A binder for the mannose-specific PTS transporter subunit IIBCA of Lactobacillaceae faced a mixed surface at this site. Helices and loops presented leucine, isoleucine and methionine among polar and charged groups, and the problem was to cover the former without leaving the latter buried and unpaired.

Target sequence: MSDNISEFISEKNIVLDLNALNQIDAIKKLAILLKENGYIDDALAFQSDVLEREKASTTGIGNELAIPHGKSKHVIRTTMMFARNEEGIEWNSLDGSKVKNIFLMAVSSEDKGNEHLKMLATLSGELMDDDFVEAIKKADSREKILKILQKRGNER

Starting minibinder, 66 residues: MSIADMLYELLRRIMPNDEELERLYRDARDDLDEIEEYVERNEYELRRRNPMMYALIMMILREAKR

Predicted starting complex, target first:
């Protein structure tokens, strides 16, 4: 295992009580938090970039999971965010499920080192692990989420 | 680990012991276009076995072109 998801997610970017009304609202709330945390310089513009990317194909990958992302000139520093919404959100998911668990990736348009590809590939590898997905779905604190993300290949 | 190596790891988990995939790894390891062609040729089986992982592999391939 060459990379660890925890390298991409700060604890302050873990939100367990998003309380979003829908997909547009969820991405807006996360963009506002990313701006507050210093990762982007324009929340509405970043939200627009993510929603524009979503039009090309859904990021609702099934099992109540979504991985919205945007490559944007408004991203100061590439990062990933985890959020939970108690109510399922319609996301046009591949399996028809509503989304409760969101991994948002904010990608700088200046990222020439393919860091976003490493983030996506690393996350994808973890999402193939049913135990990882179940642990994420059951975790009820930021500390538990962070601990799950910190697990190593040598402890699998 | 290269992006191509990561894609092969994901594909092997869906298509274990697939001779075509292993031949591709030997002969064209770092060629993302060849990996994409393999995914297109095997789309039905990949989607049937693991639709979520198929979608994730396609996202990685699409992002690699941007």
């Amino acid at each position: 295992m060459s990379d660890n998801i925890s390298e991409f997610i700060s604890e302050k970017n873990i939100v367990l009580d998003l309380n979003a009304l829908n997909q547009i609202d969820a991405i807006k709330k996360l963009a506002i938090l990313l701006k507050e945390n210093g990762y982007i310089d324009d929340a509405l513009a970043f939200q627009s970039d993510v929603l524009e990317r979503e039009k090309a194909s859904t990021t609702g990958i099934g099992n109540e999971l979504a991985i919205p992302h945007g490559k944007s000139k408004h991203v100061i520093r590439t990062t990933m965010m985890f959020a939970r919404n108690e109510e399922g959100i319609e996301w046009n998911s591949l399996d028809g499920s509503k989304v409760k668990n969101i991994f948002l990736m904010a990608v700088s348009s200046e990222d020439k080192g393919n860091e976003h590809l490493k983030m996506l590939a690393t996350l994808s590898g973890e999402l193939m692990d049913d135990d990882f997905v179940e642990a994420i779905k059951k975790a009820d604190s930021r500390e538990k989420i962070l601990k799950i993300l910190q697990k190593r290949g040598n402890e699998r | 680990m290269s992006i191509a190596d990561m894609l092969y790891e994901l594909l092997r988990r869906i298509m274990p012991n697939d001779e075509e995939l292993e031949r591709l790894y030997r002969d064209a390891r770092d060629d993302l276009d060849e990996i994409e062609e393999y995914v297109e040729r095997n789309e039905y089986e990949l989607r049937r076995r693991n639709p979520m992982m198929y979608a994730l592999i396609m996202m990685i391939l699409r992002e690699a072109k941007r």

All structures and binding outcomes were computed, not measured, and reflect how a prediction judged each interface. Each design was built on the best one so far, called the template, and all replacements were in the binder.

## Design 1

Ile3 to Ala shortened a first-helix residue that touched target Leu117 and Lys118. Leu56 to Val shortened a fourth-helix residue lying against target Ile61, Ser124 and Leu127. The pair was annotated as probably a worse binder in the model. Ala3 only grazed target Leu117, and Val56 kept just target Ser124. Lost hydrophobic contact at either position could have been responsible.

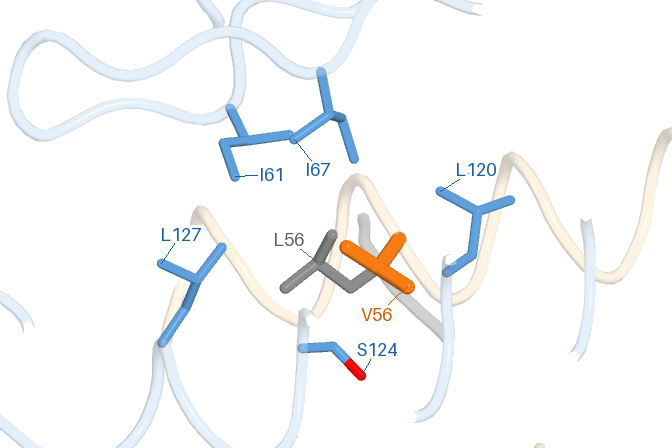
Leu56 to Val near target Ile61, Ser124 and Leu127, with the old side chain gray, the new one orange and target residues blue. Here and below, any dashes link polar atoms that lie close in one sampled model; some don't hold up in repeat predictions, and the text doesn't count them.

## Design 2

Glu36 to Ala altered a third-helix residue with no lasting target contact. With this introduced, predicted binding held steady, and the template was kept. Ala36 also stayed clear of the target, which likely explained the tolerance. Elsewhere, binder Arg62 gained a hydrogen bond to target Ser57 but approached the like-charged target Arg53.

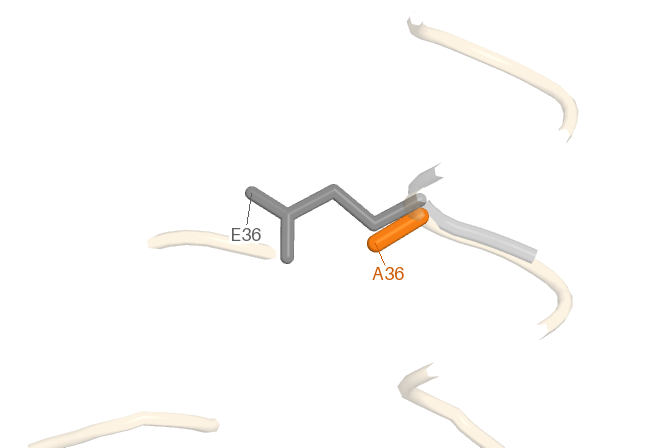
Glu36 to Ala, with no target residue near enough to draw.

## Design 3

Glu63 to Leu and Ala64 to Pro came next, late in the fourth helix. Glu63 had hydrogen-bonded to target His69 and touched target His116, and both residues had met target Leu117. The predicted call was reduced binding. Leu63 lay against target His116, Leu117 and Leu120, while Pro64 made only glancing contacts. Proline lacks a backbone NH and may have disturbed the helix, though it was not tested alone.

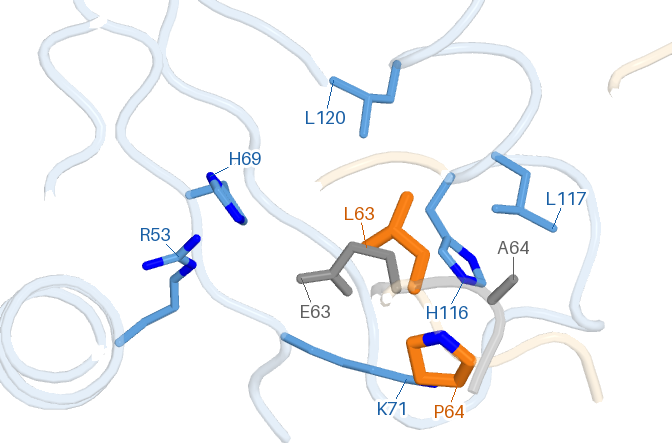
Glu63 to Leu and Ala64 to Pro near target His69, His116 and Leu117.

## Design 4

Met6 to Gln placed an amide where the first helix rested on target Ala121. The change seemed to do nothing to predicted binding and was not kept. Gln6 preserved that contact and hydrogen-bonded to target Thr122, perhaps only repaying the cost of taking the amide out of water.

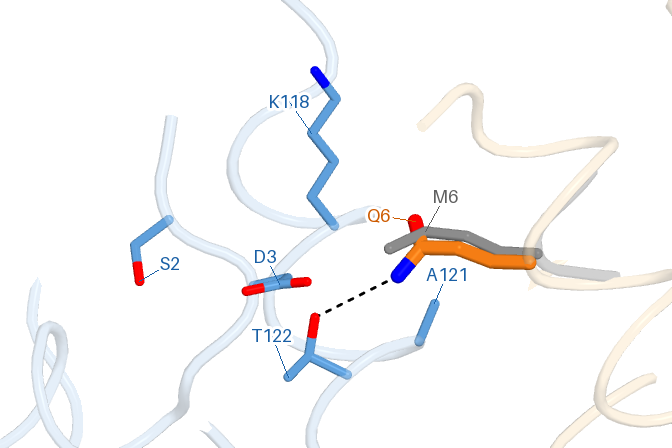
Met6 to Gln near target Lys118, Ala121 and Thr122.

## Design 5

Ile60 to Arg changed a fourth-helix residue seated on target Leu120 and Ala121. Afterward, the binder showed a large loss in predicted affinity relative to the template. It could no longer be placed reliably on the target. A long, charged side chain probably could not fit this nonpolar patch.

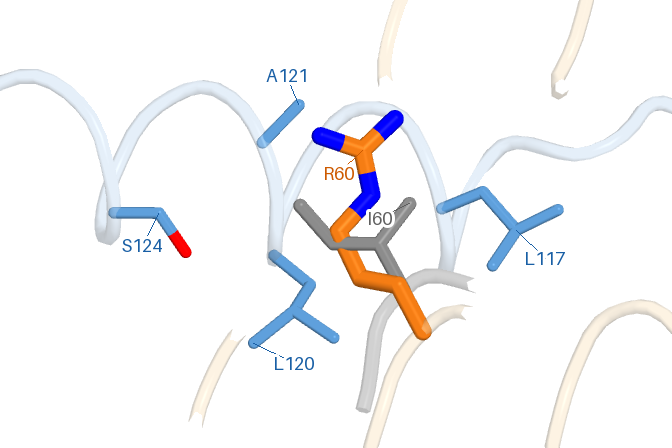
Ile60 to Arg near target Leu120 and Ala121.

## Design 6

Glu63 to Val replaced the residue bonded to target His69 and touching target His116 and Leu117. According to the prediction, this variant bound about as well as the template, which was retained. Val63 lost the hydrogen bond but kept both other contacts, suggesting that the bond was dispensable here.

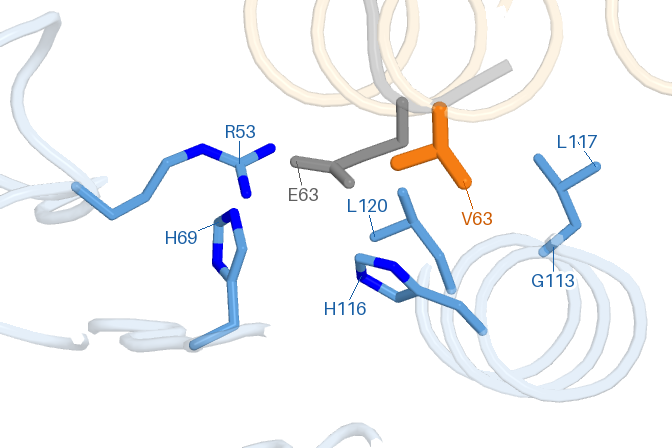
Glu63 to Val near target His69, His116 and Leu117.

## Design 7

Arg13 to Tyr was combined with Glu63 to Lys. Arg13, in the first helix, had touched target Met128 and hydrogen-bonded to the backbone of target Gly125, while Glu63 had bonded to target His69. The computed annotation read: probably a far worse binder. No dependable bound arrangement emerged. Lys63 might have been repelled by nearby target Arg53 and Lys71, but the tyrosine's share was unknown.

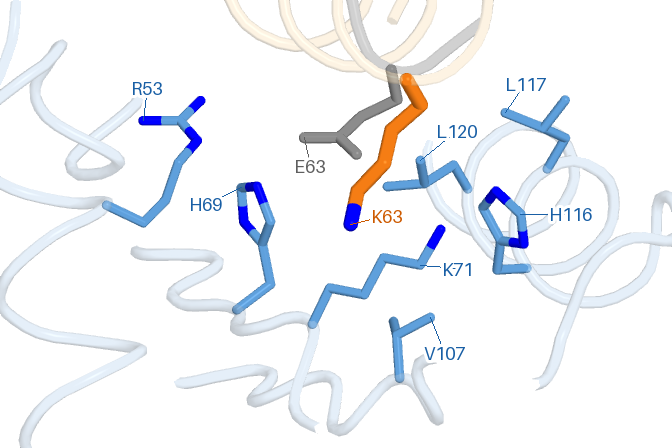
Glu63 to Lys near target Arg53, His69 and Lys71.

## Design 8

Met52 to Tyr and Glu63 to Phe put rings on the fourth helix. Met52 had touched target Ile61 and Leu127, and Glu63 target His69, His116 and Leu117. Introducing both gave looser predicted binding. Tyr52 nevertheless reached further, to target Gly62, Asn63 and Leu65, and hydrogen-bonded to the backbone of target Leu127. Phe63 touched target His69 without bonding, and binder Ile60 lost target Ala121. Either ring may have shifted the helix.

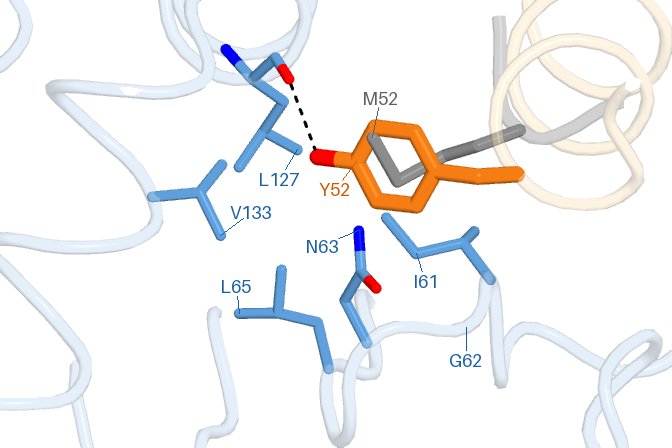
Met52 to Tyr near target Ile61, Asn63, Leu65 and Leu127.

## Design 9

Arg13 to Lys kept the charge of the residue that bonded to target Gly125 and leaned on target Met128. The predicted call was essentially unchanged binding, so the template stood. Lys13 lost the bond and merely brushed the methionine, implying that these contacts contributed little.

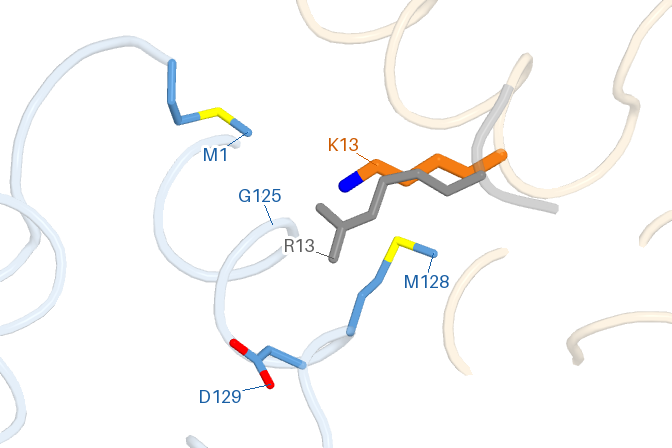
Arg13 to Lys near target Gly125 and Met128.

## Design 10

Met1 to Pro and Arg29 to Pro both fell outside the binder's helices. The methionine had grazed target Ser2, and the arginine had no persistent target contact. The change seemed to help predicted binding, and both prolines entered the template. Pro1 rested against the target's own Met1, Pro29 remained off the interface, and binder Met6 gained target Lys118. Better terminal packing or a stiffer loop could have contributed.

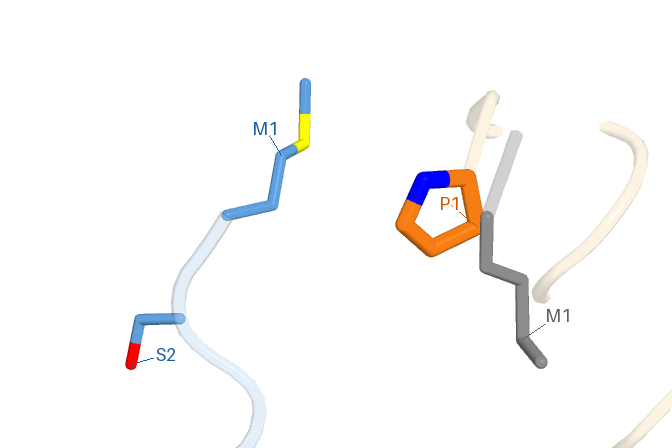
Binder Met1 to Pro near target Met1 and Ser2.

## Design 11

Ile3 to Val trimmed the residue on target Leu117 and Lys118, while Met53 to Asn changed a fourth-helix residue on target Ser124 and Met128. After both, the binder showed a gain in predicted affinity and became the template. Val3 retained target Leu117 and Asn53 retained target Met128. Binder Leu10 and Leu56 now reached that methionine too. A smaller residue 53 may have let them close in, although neither replacement was isolated.

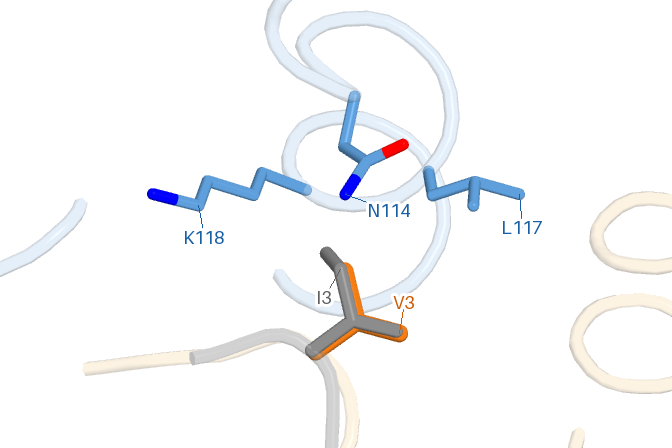
Ile3 to Val near target Asn114, Leu117 and Lys118.

## Design 12

Met52 to Phe altered the residue touching target Ile61 and Leu127. According to the prediction, this variant bound better than the template, and it was carried forward. Phe52 kept both contacts and added target Gly62, Asn63 and Leu65, its flat ring apparently covering the loop more fully. Tyrosine had covered the same residues in Design 8, so that loss may have come from its hydroxyl or from Phe63.

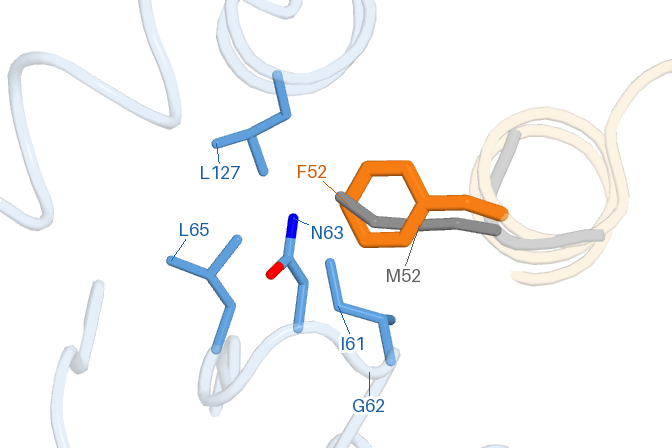
Met52 to Phe near target Ile61, Gly62, Asn63, Leu65 and Leu127.

## Design 13

Phe52 to Met was paired with Asn53 to Gln. The ring had covered the target's Ile61 loop, and the asparagine had touched target Met128. The prediction marked this as probably a much worse binder. Met52 reached only target Ile61 and Leu127. Gln53 hydrogen-bonded to target Ser124, but binder Leu10, Leu56 and Ile57 all lost target Met128. The new bonds apparently could not offset the lost packing.

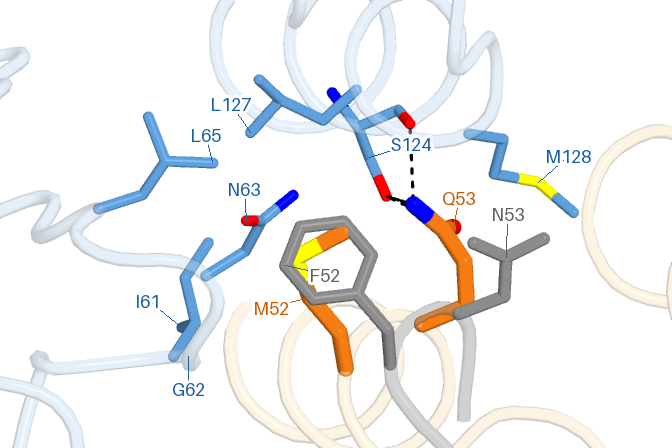
Phe52 to Met and Asn53 to Gln near target Ile61, Ser124, Leu127 and Met128.

## Design 14

Phe52 to Val changed the ring spanning that loop and target Leu127, and Arg66 to Asp reversed a terminal charge near target Arg53. With both introduced, predicted binding was far looser. Val52 held only target Ile61, while Asp66 formed a salt bridge with target Lys71. Uncovering the loop probably outweighed any electrostatic benefit.

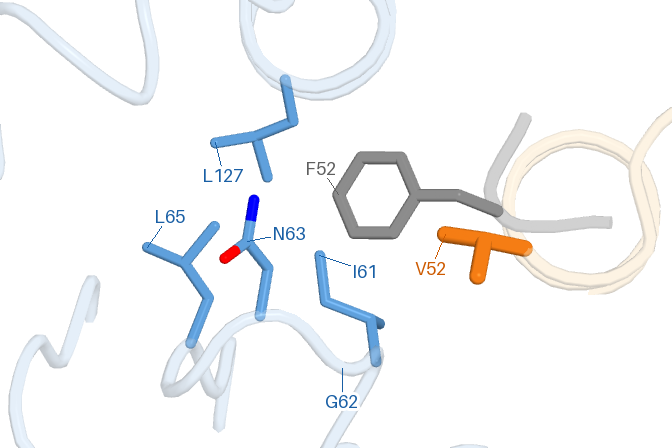
Phe52 to Val near target Ile61, Leu65 and Leu127.

## Design 15

Leu56 to Ile was examined with Arg66 to Lys. Leu56 had contacted target Ile61, Ser124, Leu127 and Met128, and Arg66 had sat near target Arg53. The predicted call was sharply reduced binding. Ile56 lost target Leu127 and Met128, Lys66 found no stable partner, and binder Phe52 slipped off target Asn63, Leu65 and Leu127. Branching next to the backbone, as with valine earlier, may have suited position 56 poorly.

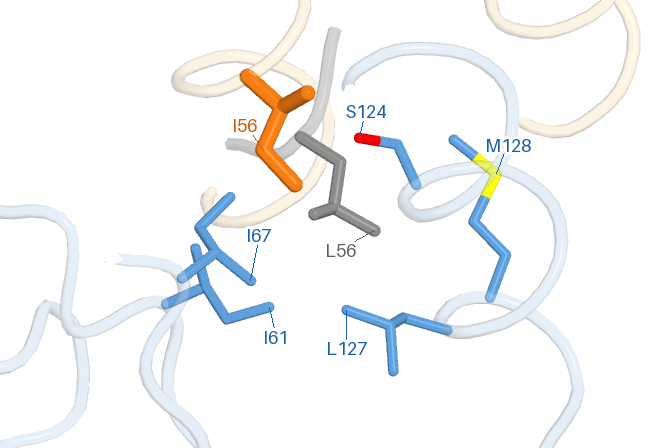
Leu56 to Ile near target Ile61, Ser124, Leu127 and Met128.

## Design 16

Glu63 to Leu accompanied Arg66 to Trp. In this template, Glu63 bonded to target His69, touched target Leu120 and formed a salt bridge with target Arg53, which also lay near binder Arg66. The change seemed to hurt predicted binding badly. Leu63 met target His116, Leu117 and Leu120, and Trp66 spread over target Arg53, His69, Gly70 and Lys71. Covering polar groups while removing their acidic partner was a plausible cause.

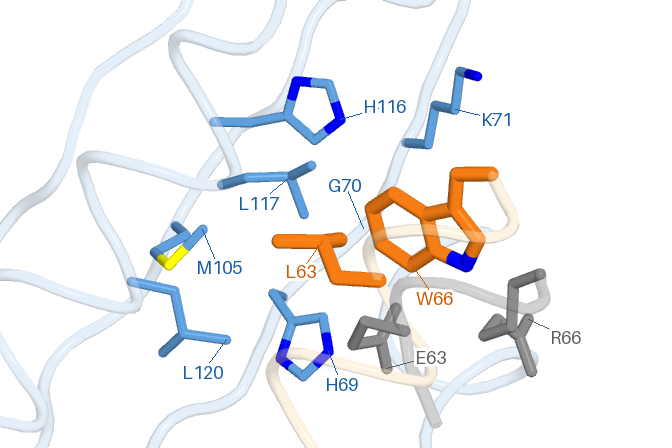
Glu63 to Leu and Arg66 to Trp near target His69, Lys71, His116 and Leu120.

## What the predictions favored

Design 12 was the best overall, with a confidently modelled interface and far better predicted binding than the start. It carried Met1 to Pro, Ile3 to Val, Arg29 to Pro, Met52 to Phe and Met53 to Asn.

Final sequence: PSVADMLYELLRRIMPNDEELERLYRDAPDDLDEIEEYVERNEYELRRRNPFNYALIMMILREAKR

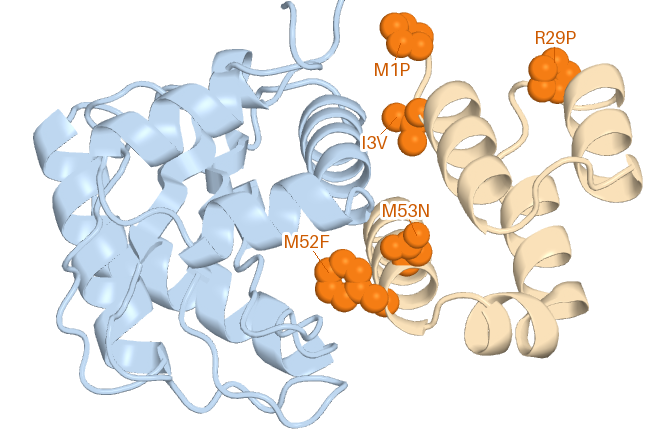
The final complex, with the target pale blue, the binder pale orange and side chains that differ from the start as orange spheres.

The predictions favored a hydrophobic face on the binder's fourth helix: phenylalanine at 52 against the target's Ile61 loop, leucine at 56 reaching target Leu127 and Met128, and isoleucine at 60 on target Leu120 and Ala121. Binder Met59, never varied, completed that face. Val3, Met6 and Leu10 added packing from the first helix, and a compact Asn53 appeared to leave room around target Met128.

Binder positions 6, 13 and 63 tolerated glutamine, lysine and valine respectively, and extra hydrogen bonds did not reliably help. Glutamate remained a sensible choice at 63, facing target Arg53 and His69. The predictions argued against arginine at 60 and, from paired replacements only, against losing the ring at 52, valine or isoleucine at 56, lysine or large hydrophobes at 63, and proline at 64.